The target is a DUF1737 domain-containing protein: MKVYRFITGPDDAKFCHRVTEALNKGWELAGSPSYAFNAASGVMHCGQAVTKVVEGKEYHPDMKLGEQ

The starting binder is an antibody Fv: VH: QVQLVESGGGVVRPGRSLRLSCAASGFTISDYESNWVRQAPGKGLEWVAYISADGNIKYYRDSVKGRFTISRDDSKNTLYLQMNSLRTEDTAVYYCARDDDNNKESWLPGVALGVWGLGTTVTVSS VL: DIVMTQSPLSLSVTPGEPASISCRSSQSVEDNDDDDLLDWYLQKPGHSPQLLIYLASKRASGVPDRFSGSGSGTEYTLKISRVEAEDVGVYYCMQSFQTPFTFGQGTKLEIK

A model of the two together, with the target as the first chain:
């Protein structure tokens, strides 16, 4: 099974640590990061897609993808 | 021992200013997200303001935006709330609060207020 | 703003008996990574608030295992398996999914 996550957050160091933690858990970067102004919050937000191959499992709609 | 101690509360007339201080000990304040939370007499808790650990992200509730400023002096290990144009509705006990160690250590999302100060009282009355 | 609604607002419990407090949000407070950005706090009489539960179900350090949190999306529950005298106070849920961060109105727990 191939799993997709889109990690997002405000433009601060916590975002980078969350992505780094995902990489150390076997996730891989998928594409370029995104960076956009969030008008509701008044701050810049970051996004980074990551993917992971999980052997021996099939996708179900009720799975928690971040726990894979 | 980890501790937060607020000061700078008092009784003031509407339209005046106060600066609240929150002195941190036992930890480095710039390593943590910090918040101000207030509680009006006989009422529940109300979030006021947030500052990120690196100091670059600040959020405010709408009723204080433009009047209150959260800030930090890392050399004094102290969080501040500058309160301008005070209104009677701002009367409350003001708490500073820090992110929980377990939430910080694991880089978990959200704000989890694991350490609280003792509170300082602000009374705005004519 | 996300409105957090607690039920009941007041609860009177015999020591040793279970208690349950619910918190409903006006919109989902679950993020796109399936984390529920919902906390529970206790404010004992005359004290500052203290964190009990974060991310809906994780106990803060030093919180007894008789406290547990559950739920997802818009419906959350705090359970106390056996109420003790030290559990008296006002319980608040809080969402940190989006600003402004908002608390429920509080649930006062008393001993019968």
């Amino acid at each position: 099974m191939k799993v997709y996550r889109f990690i997002t957050g405000p433009d601060d160091a916590k975002f980078c640590h969350r992505v780094t933690e995902a990489l150390n858990k076997g996730w891989e970067l998928a594409g370029s990061p995104s960076y956009a102004f969030n008008a509701a919050s008044g701050v810049m937000h970051c996004g980074q897609a990551v993917t992971k191959v999980v052997e021996g499992k099939e996708y179900h709609p009720d799975m928690k993808l971040g726990e894979q | 021992q980890v501790q937060l101690v607020e000061s700078g509360g008092g009784v003031v007339r509407p339209g005046r200013s106060l600066r609240l201080s929150c002195a941190a000990s036992g930890f480095t304040i710039s390593d943590y997200e910090s918040n101000w939370v207030r509680q009006a007499p006989g009422k529940g808790l109300e979030w006021v303001a947030y500052i990120s650990a690196d100091g670059n992200i600040k959020y405010y509730r709408d009723s204080v935006k433009g009047r209150f400023t959260i800030s930090r002096d890392d050399s004094k290990n102290t969080l501040y709330l500058q309160m301008n144009s005070l209104r009677t509705e701002d009367t409350a006990v003001y708490y500073c609060a820090r992110d929980d160690d377990n939430n910080k250590e694991s880089w978990l999302p959200g704000v989890a207020l694991g350490v609280w100060g003792l509170g300082t009282t602000v009374t705005v009355s004519s | 703003d996300i409105v957090m609604t607690q039920s009941p607002l007041s609860l009177s419990v015999t020591p040793g008996e279970p208690a349950s407090i619910s918190c409903r949000s006006s919109q989902s407070v679950e993020d796109n990574d399936d984390d529920d950005l919902l906390d529970w706090y206790l404010q004992k009489p005359g004290h500052s608030p203290q964190l009990l539960i974060y991310l809906a179900s994780k106990r803060a350090s030093g919180v007894p295992d008789r406290f547990s949190g559950s739920g997802s999306g818009t419906e959350y529950t705090l359970k106390i398996s056996r109420v003790e005298a030290e559990d008296v106070g006002v319980y608040y849920c809080m969402q940190s999914f989006q600003t402004p961060f908002t608390f429920g109105q509080g649930t006062k727990l008393e001993i019968k």

The site centers on a target helix bearing Lys14 and His17. Heavy Trp107 rests against both, while heavy Glu33 forms a salt bridge with that lysine. Heavy CDR-H2 covers target Pro10 and Val43, and the acidic light CDR-L1 meets target Arg5, Phe6 and Lys64. Residues are numbered sequentially along each chain, not by an antibody scheme. All structures and changes in binding described here are computed predictions rather than measurements.

What happens with heavy Tyr59Met, which replaces a CDR-H2 ring lying against target Val43?

The variant comes out level with the starting design in the prediction and is not kept. Methionine still meets target Val43 and also reaches Ser41, so a flexible nonpolar chain seems an adequate substitute for the ring.

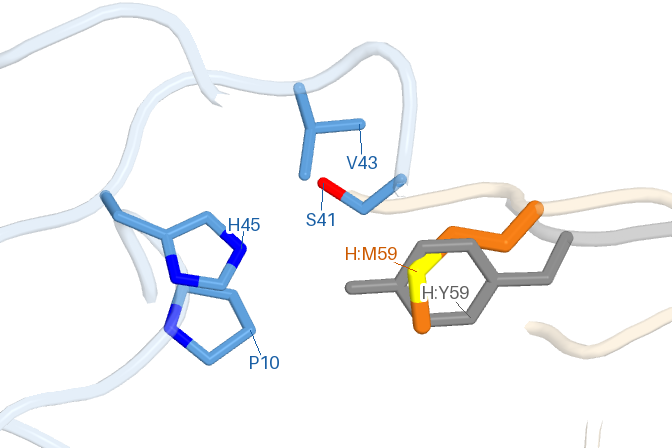
Heavy Tyr59Met is shown with the old side chain gray, the new one orange, and target Pro10, Ser41, Val43 and His45 blue. In every panel, a dashed line is a polar contact in that particular model; the discussion ignores those that don't recur across predictions.

Heavy Glu33 pairs with target Lys14, heavy Ile57 covers target Pro10 and Val43, heavy Trp107 lies on target Lys14 and His17, and light Asn32 hydrogen-bonds to the target Phe6 backbone. How do heavy Glu33Asp, Ile57Leu and Trp107Ser fare with light Asn32Tyr?

They come out far behind in the prediction. The antibody cannot be placed reliably on the target, leaving no new contacts to read. Losing the large ring or shortening the acid could undermine the hold on the helix, but no single change can be blamed.

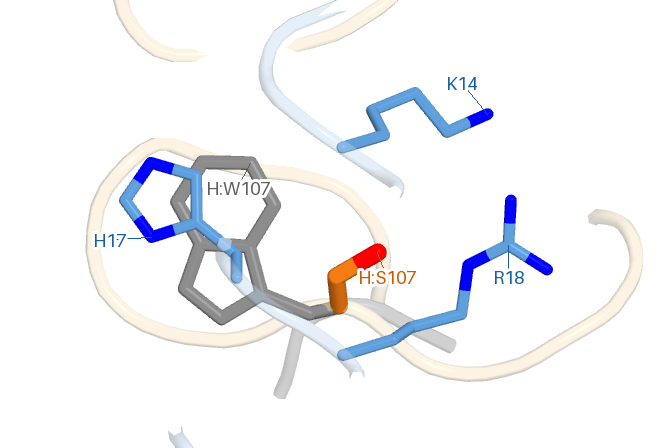
Heavy Trp107Ser appears beside target Lys14, His17 and Arg18.

Does heavy Leu108Ile matter, given that this CDR-H3 leucine hydrogen-bonds to target Lys14 through its backbone?

Predicted binding is about the same, and leucine stays. Isoleucine makes the same bond, which probably explains the tie.

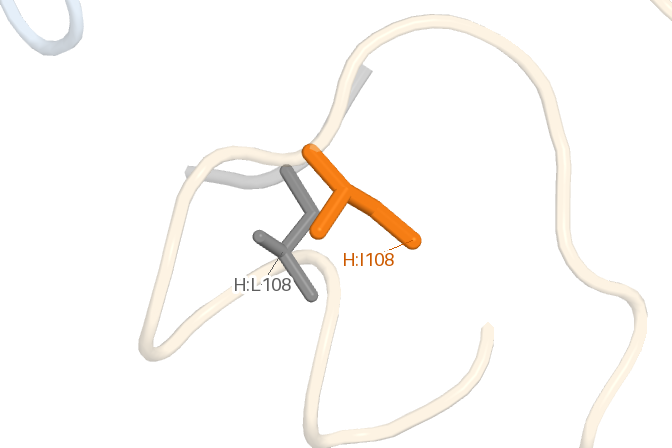
Heavy Leu108Ile is shown with no target residue near enough to draw.

What follows when heavy Ile57Val trims the side chain covering target Pro10 and Val43?

The prediction puts it even with the starting design, which remains the current lead. Valine keeps target Pro10 and trades Val43 for Asp12, which heavy Ser52 and Asp54 now also lie against. These gains and losses may cancel.

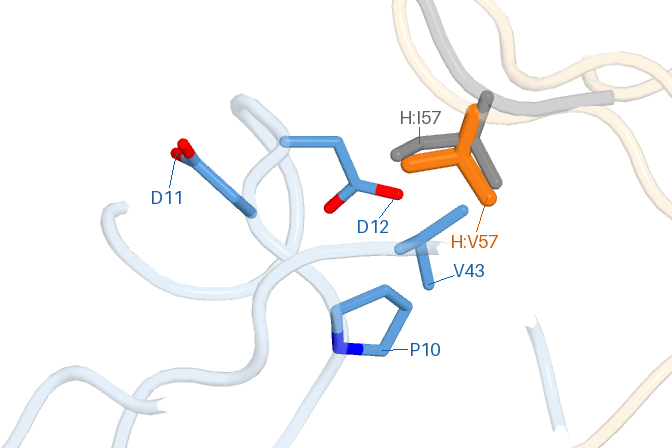
Heavy Ile57Val sits among target Pro10, Asp11, Asp12 and Val43.

How do heavy Asp54Glu and Ser106Thr combine with light Asp33Glu and Asp34Arg? Beforehand, heavy Asp54 grazes target Asp12 and Ala13, and heavy Ser106 grazes target Glu21. Light Asp33 pairs with target Arg5, while light Asp34 meets target Lys64 through packing and a backbone hydrogen bond.

The variant comes out level in the prediction and is set aside. Heavy Glu54 settles against target Asp12 and Ala13, bonding to the latter's backbone. Light Glu33 adds a salt bridge to target Arg18, and light Arg34 forms one with target Asp62. Light Asp35, however, now approaches target Glu67, and that repulsion may offset the new pairings.

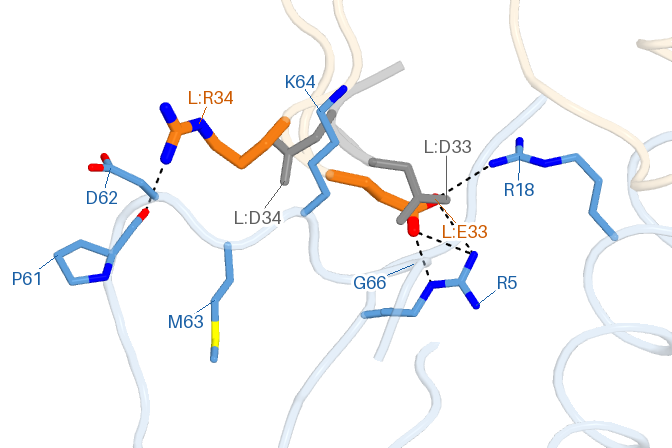
Light Asp33Glu and Asp34Arg are drawn with target Arg5, Arg18, Asp62, Lys64 and their neighbors.

What about heavy Gly55Arg, Ile57Val and Ser106Tyr with light Thr99Ser? Of the old residues, heavy Ile57 covers target Pro10 and Val43, heavy Ser106 skims target Glu21, and the others make no lasting contact.

This variant comes out ahead in the prediction and becomes the current lead, carrying all four changes forward. Heavy Val57 meets target Pro10 and Asp12, heavy Ser52 and Asp54 close in on that aspartate, and heavy Asp54 also packs against target Ala13. The other changed residues gain no contacts. Since valine alone made no difference, something else in the combination probably contributes, though the contacts do not reveal what.

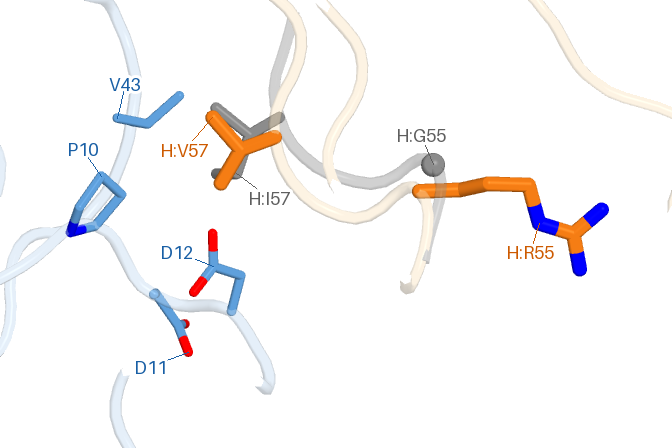
Heavy Ile57Val and Gly55Arg are shown with target Pro10, Asp11, Asp12 and Val43.

In the current lead, heavy Ser52 touches target Asp12, heavy Asn56 bonds to the target Asp11 backbone, heavy Val57 covers target Pro10 and Asp12, and the heavy Leu108 backbone bonds to target Lys14. What do heavy Ser52His, Asn56Arg, Val57Arg and Leu108Tyr do together?

In the prediction they come out behind, and they are dropped. Heavy His52 hydrogen-bonds to target Asp12 and heavy Arg57 forms a salt bridge with it, but heavy Arg56 and Tyr108 have no stable partners, and heavy Asp54 loses target Asp12 and Ala13. The added bulk may disrupt backbone hydrogen bonds worth more than the new charge pairs.

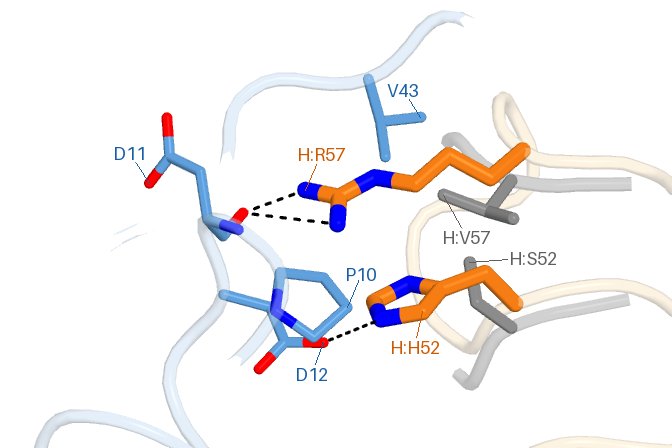
Heavy Val57Arg and Ser52His appear near target Pro10, Asp11, Asp12 and Val43, with the old binder overlaid on the new pose.

Heavy Tyr50 only brushes target Asp12. What is the effect of heavy Tyr50His?

The prediction shows a tie, so the current lead stands. Histidine has no persistent target contact, suggesting that the tyrosine's light touch contributes little.

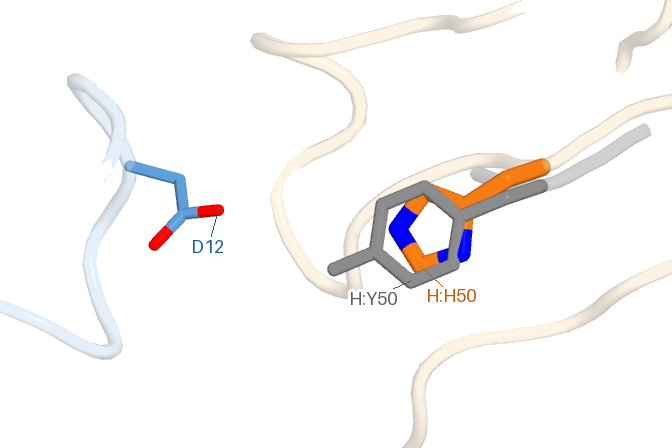
Heavy Tyr50His is pictured with target Asp12.

And if heavy Tyr50His comes with heavy Tyr59Met, replacing both the ring near target Asp12 and the ring on target Val43?

The pair comes out ahead in the prediction, and both changes join the current lead. Heavy His50 stays clear of the target, while heavy Met59 meets target Ser41 and Val43. Heavy Val57 adds target Asp11 and Val43, and light Gln98 reaches target Ala40. Neither change helped singly, so they may cooperate to seat the loop more closely. However, methionine alone was tried only in the starting design, so its benefit could instead depend on the changes adopted since.

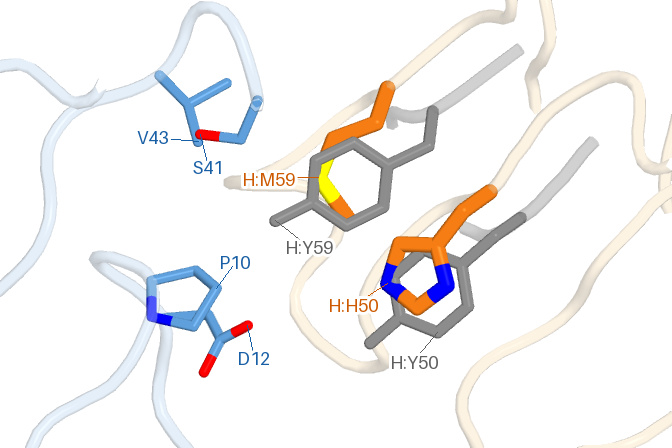
Heavy Tyr59Met and Tyr50His are drawn with target Pro10, Asp12, Ser41 and Val43.

What does heavy Asp99Glu do by lengthening a CDR-H3 acid that has no regular target contact?

It comes out ahead in the prediction and enters the current lead. Glutamate just reaches target Lys14, while the heavy Gly110 backbone loses its bond to that lysine. Bringing negative charge nearer the lysine's amine plausibly accounts for the gain, though the contact is faint.

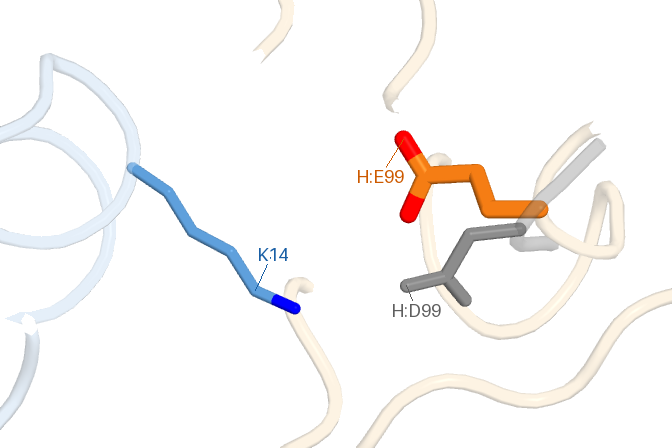
Heavy Asp99Glu is shown near target Lys14.

Heavy Ser52 touches target Asp12, heavy Trp107 covers target Lys14 and His17, light Asp33 pairs with target Arg5, and light Ser99 now meets target Ser41. How do heavy Ser52Thr and Trp107Ser fare with light Asp33Thr and Ser99Asn?

The prediction leaves them far behind the current lead, with no dependable placement on the target. Heavy Trp107Ser is common to both variants that lose their placement, which makes it a suspect, although it is never tried alone.

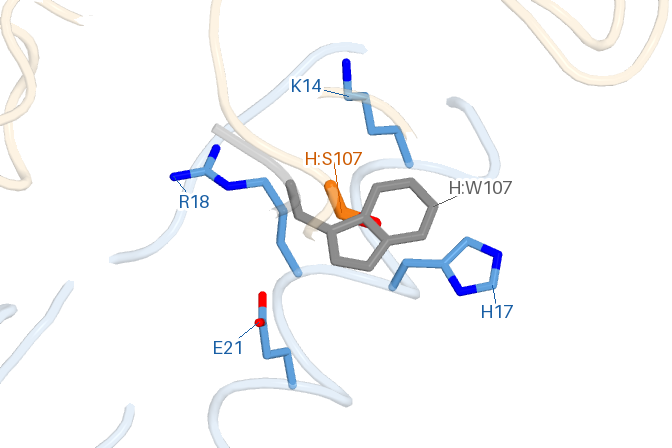
Heavy Trp107Ser appears with target Lys14, His17, Arg18 and Glu21.

How does heavy Leu108Ile behave in the current lead, where the leucine backbone still bonds to target Lys14?

Again it comes out level in the prediction and is not adopted. The bond persists, and heavy Trp107 and Pro109 now lean on target Arg18, apparently to little benefit.

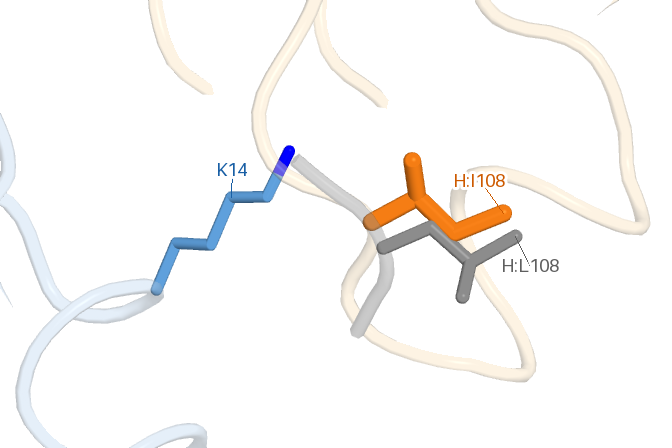
Heavy Leu108Ile is drawn beside target Lys14.

What happens when heavy Ala112Gln puts a polar side chain at a CDR-H3 position without a stable target partner?

Predicted binding holds steady, and alanine stays. Glutamine finds no partner either. Heavy Asn103 gains a hydrogen bond to target Lys14, which may add little for a lysine already so well surrounded.

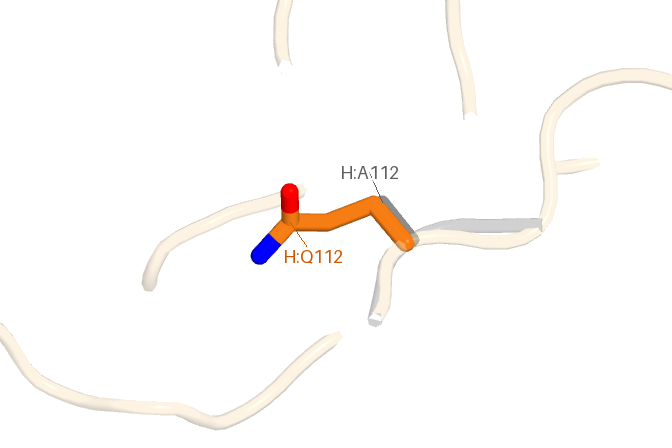
Heavy Ala112Gln is shown without target residues, none being close enough to draw.

Heavy Tyr106 skims target Glu21. What comes of placing an acid there with heavy Tyr106Asp?

The variant runs even with the current lead in the prediction and is not kept. Aspartate also only skims target Glu21, probably too loosely for the like charges to matter.

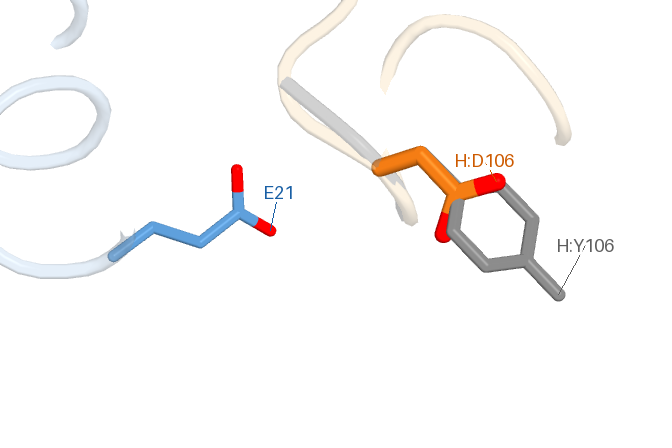
Heavy Tyr106Asp is pictured near target Glu21.

What results from heavy Asp54Ser, Val57Ile, Trp107Tyr and Leu108Lys? Heavy Asp54 holds target Asp12 and Ala13, heavy Val57 covers target Pro10 through Asp12 and Val43, heavy Trp107 lies on target Lys14 and His17, and the heavy Leu108 backbone bonds to that lysine.

This variant comes out far behind in the prediction and is discarded. Heavy Tyr107 and Lys108 preserve the helix contacts, but heavy Ser54 disengages, heavy Ile57 misses target Asp11, and heavy Ser52 leaves target Asp12. Light Asp35 also loses its salt bridge to target Lys64. A loosened CDR-H2 may be responsible, as may the smaller ring or the positive charge beside a basic helix.

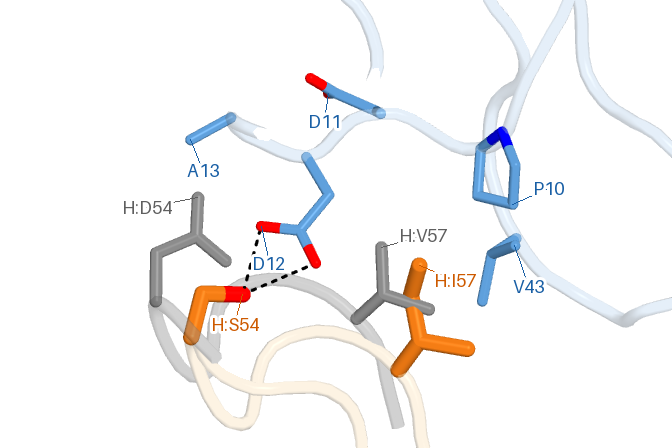
Heavy Val57Ile and Asp54Ser are shown with target Pro10, Asp11, Asp12, Ala13 and Val43.

The best design overall is this one: VH: QVQLVESGGGVVRPGRSLRLSCAASGFTISDYESNWVRQAPGKGLEWVAHISADRNVKMYRDSVKGRFTISRDDSKNTLYLQMNSLRTEDTAVYYCAREDDNNKEYWLPGVALGVWGLGTTVTVSS VL: DIVMTQSPLSLSVTPGEPASISCRSSQSVEDNDDDDLLDWYLQKPGHSPQLLIYLASKRASGVPDRFSGSGSGTEYTLKISRVEAEDVGVYYCMQSFQSPFTFGQGTKLEIK

It carries heavy Tyr50His, Gly55Arg, Ile57Val, Tyr59Met, Asp99Glu and Ser106Tyr with light Thr99Ser, and comes out far ahead of the starting design in predicted binding, with a confidently modelled interface.

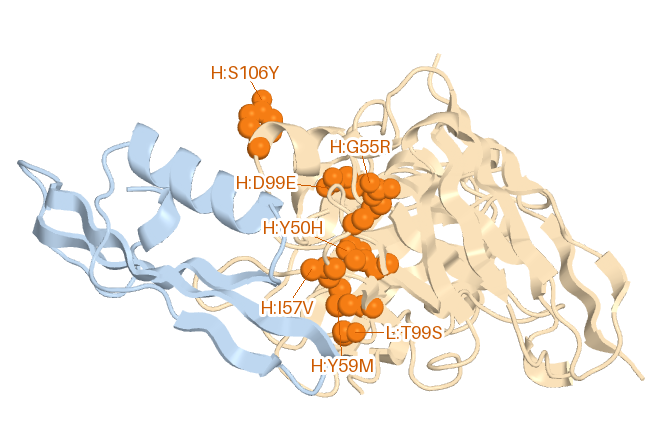
The final complex has the target in pale blue, the binder in pale orange and the changed side chains as orange spheres.

Against this target, the predictions favor surrounding its Lys14 with glutamates at heavy 33 and 99, a backbone hydrogen bond from leucine or isoleucine at heavy 108, and probably tryptophan at heavy 107. Along target Pro10 through Ala13, they favor compact heavy Ser52, Asp54, Asn56 and Val57, with heavy Met59 by target Ser41, adopted together with heavy His50. On the light chain, the favored design keeps Asn32 at the target Phe6 backbone and acids at 33 and 35 facing target Arg5 and Lys64. Heavy 106 and 112 appear tolerant. The predictions disfavor combinations that replace heavy Trp107 or crowd CDR-H2 at the expense of its bonds to the target backbone, and extra contacts alone do not reliably improve predicted binding.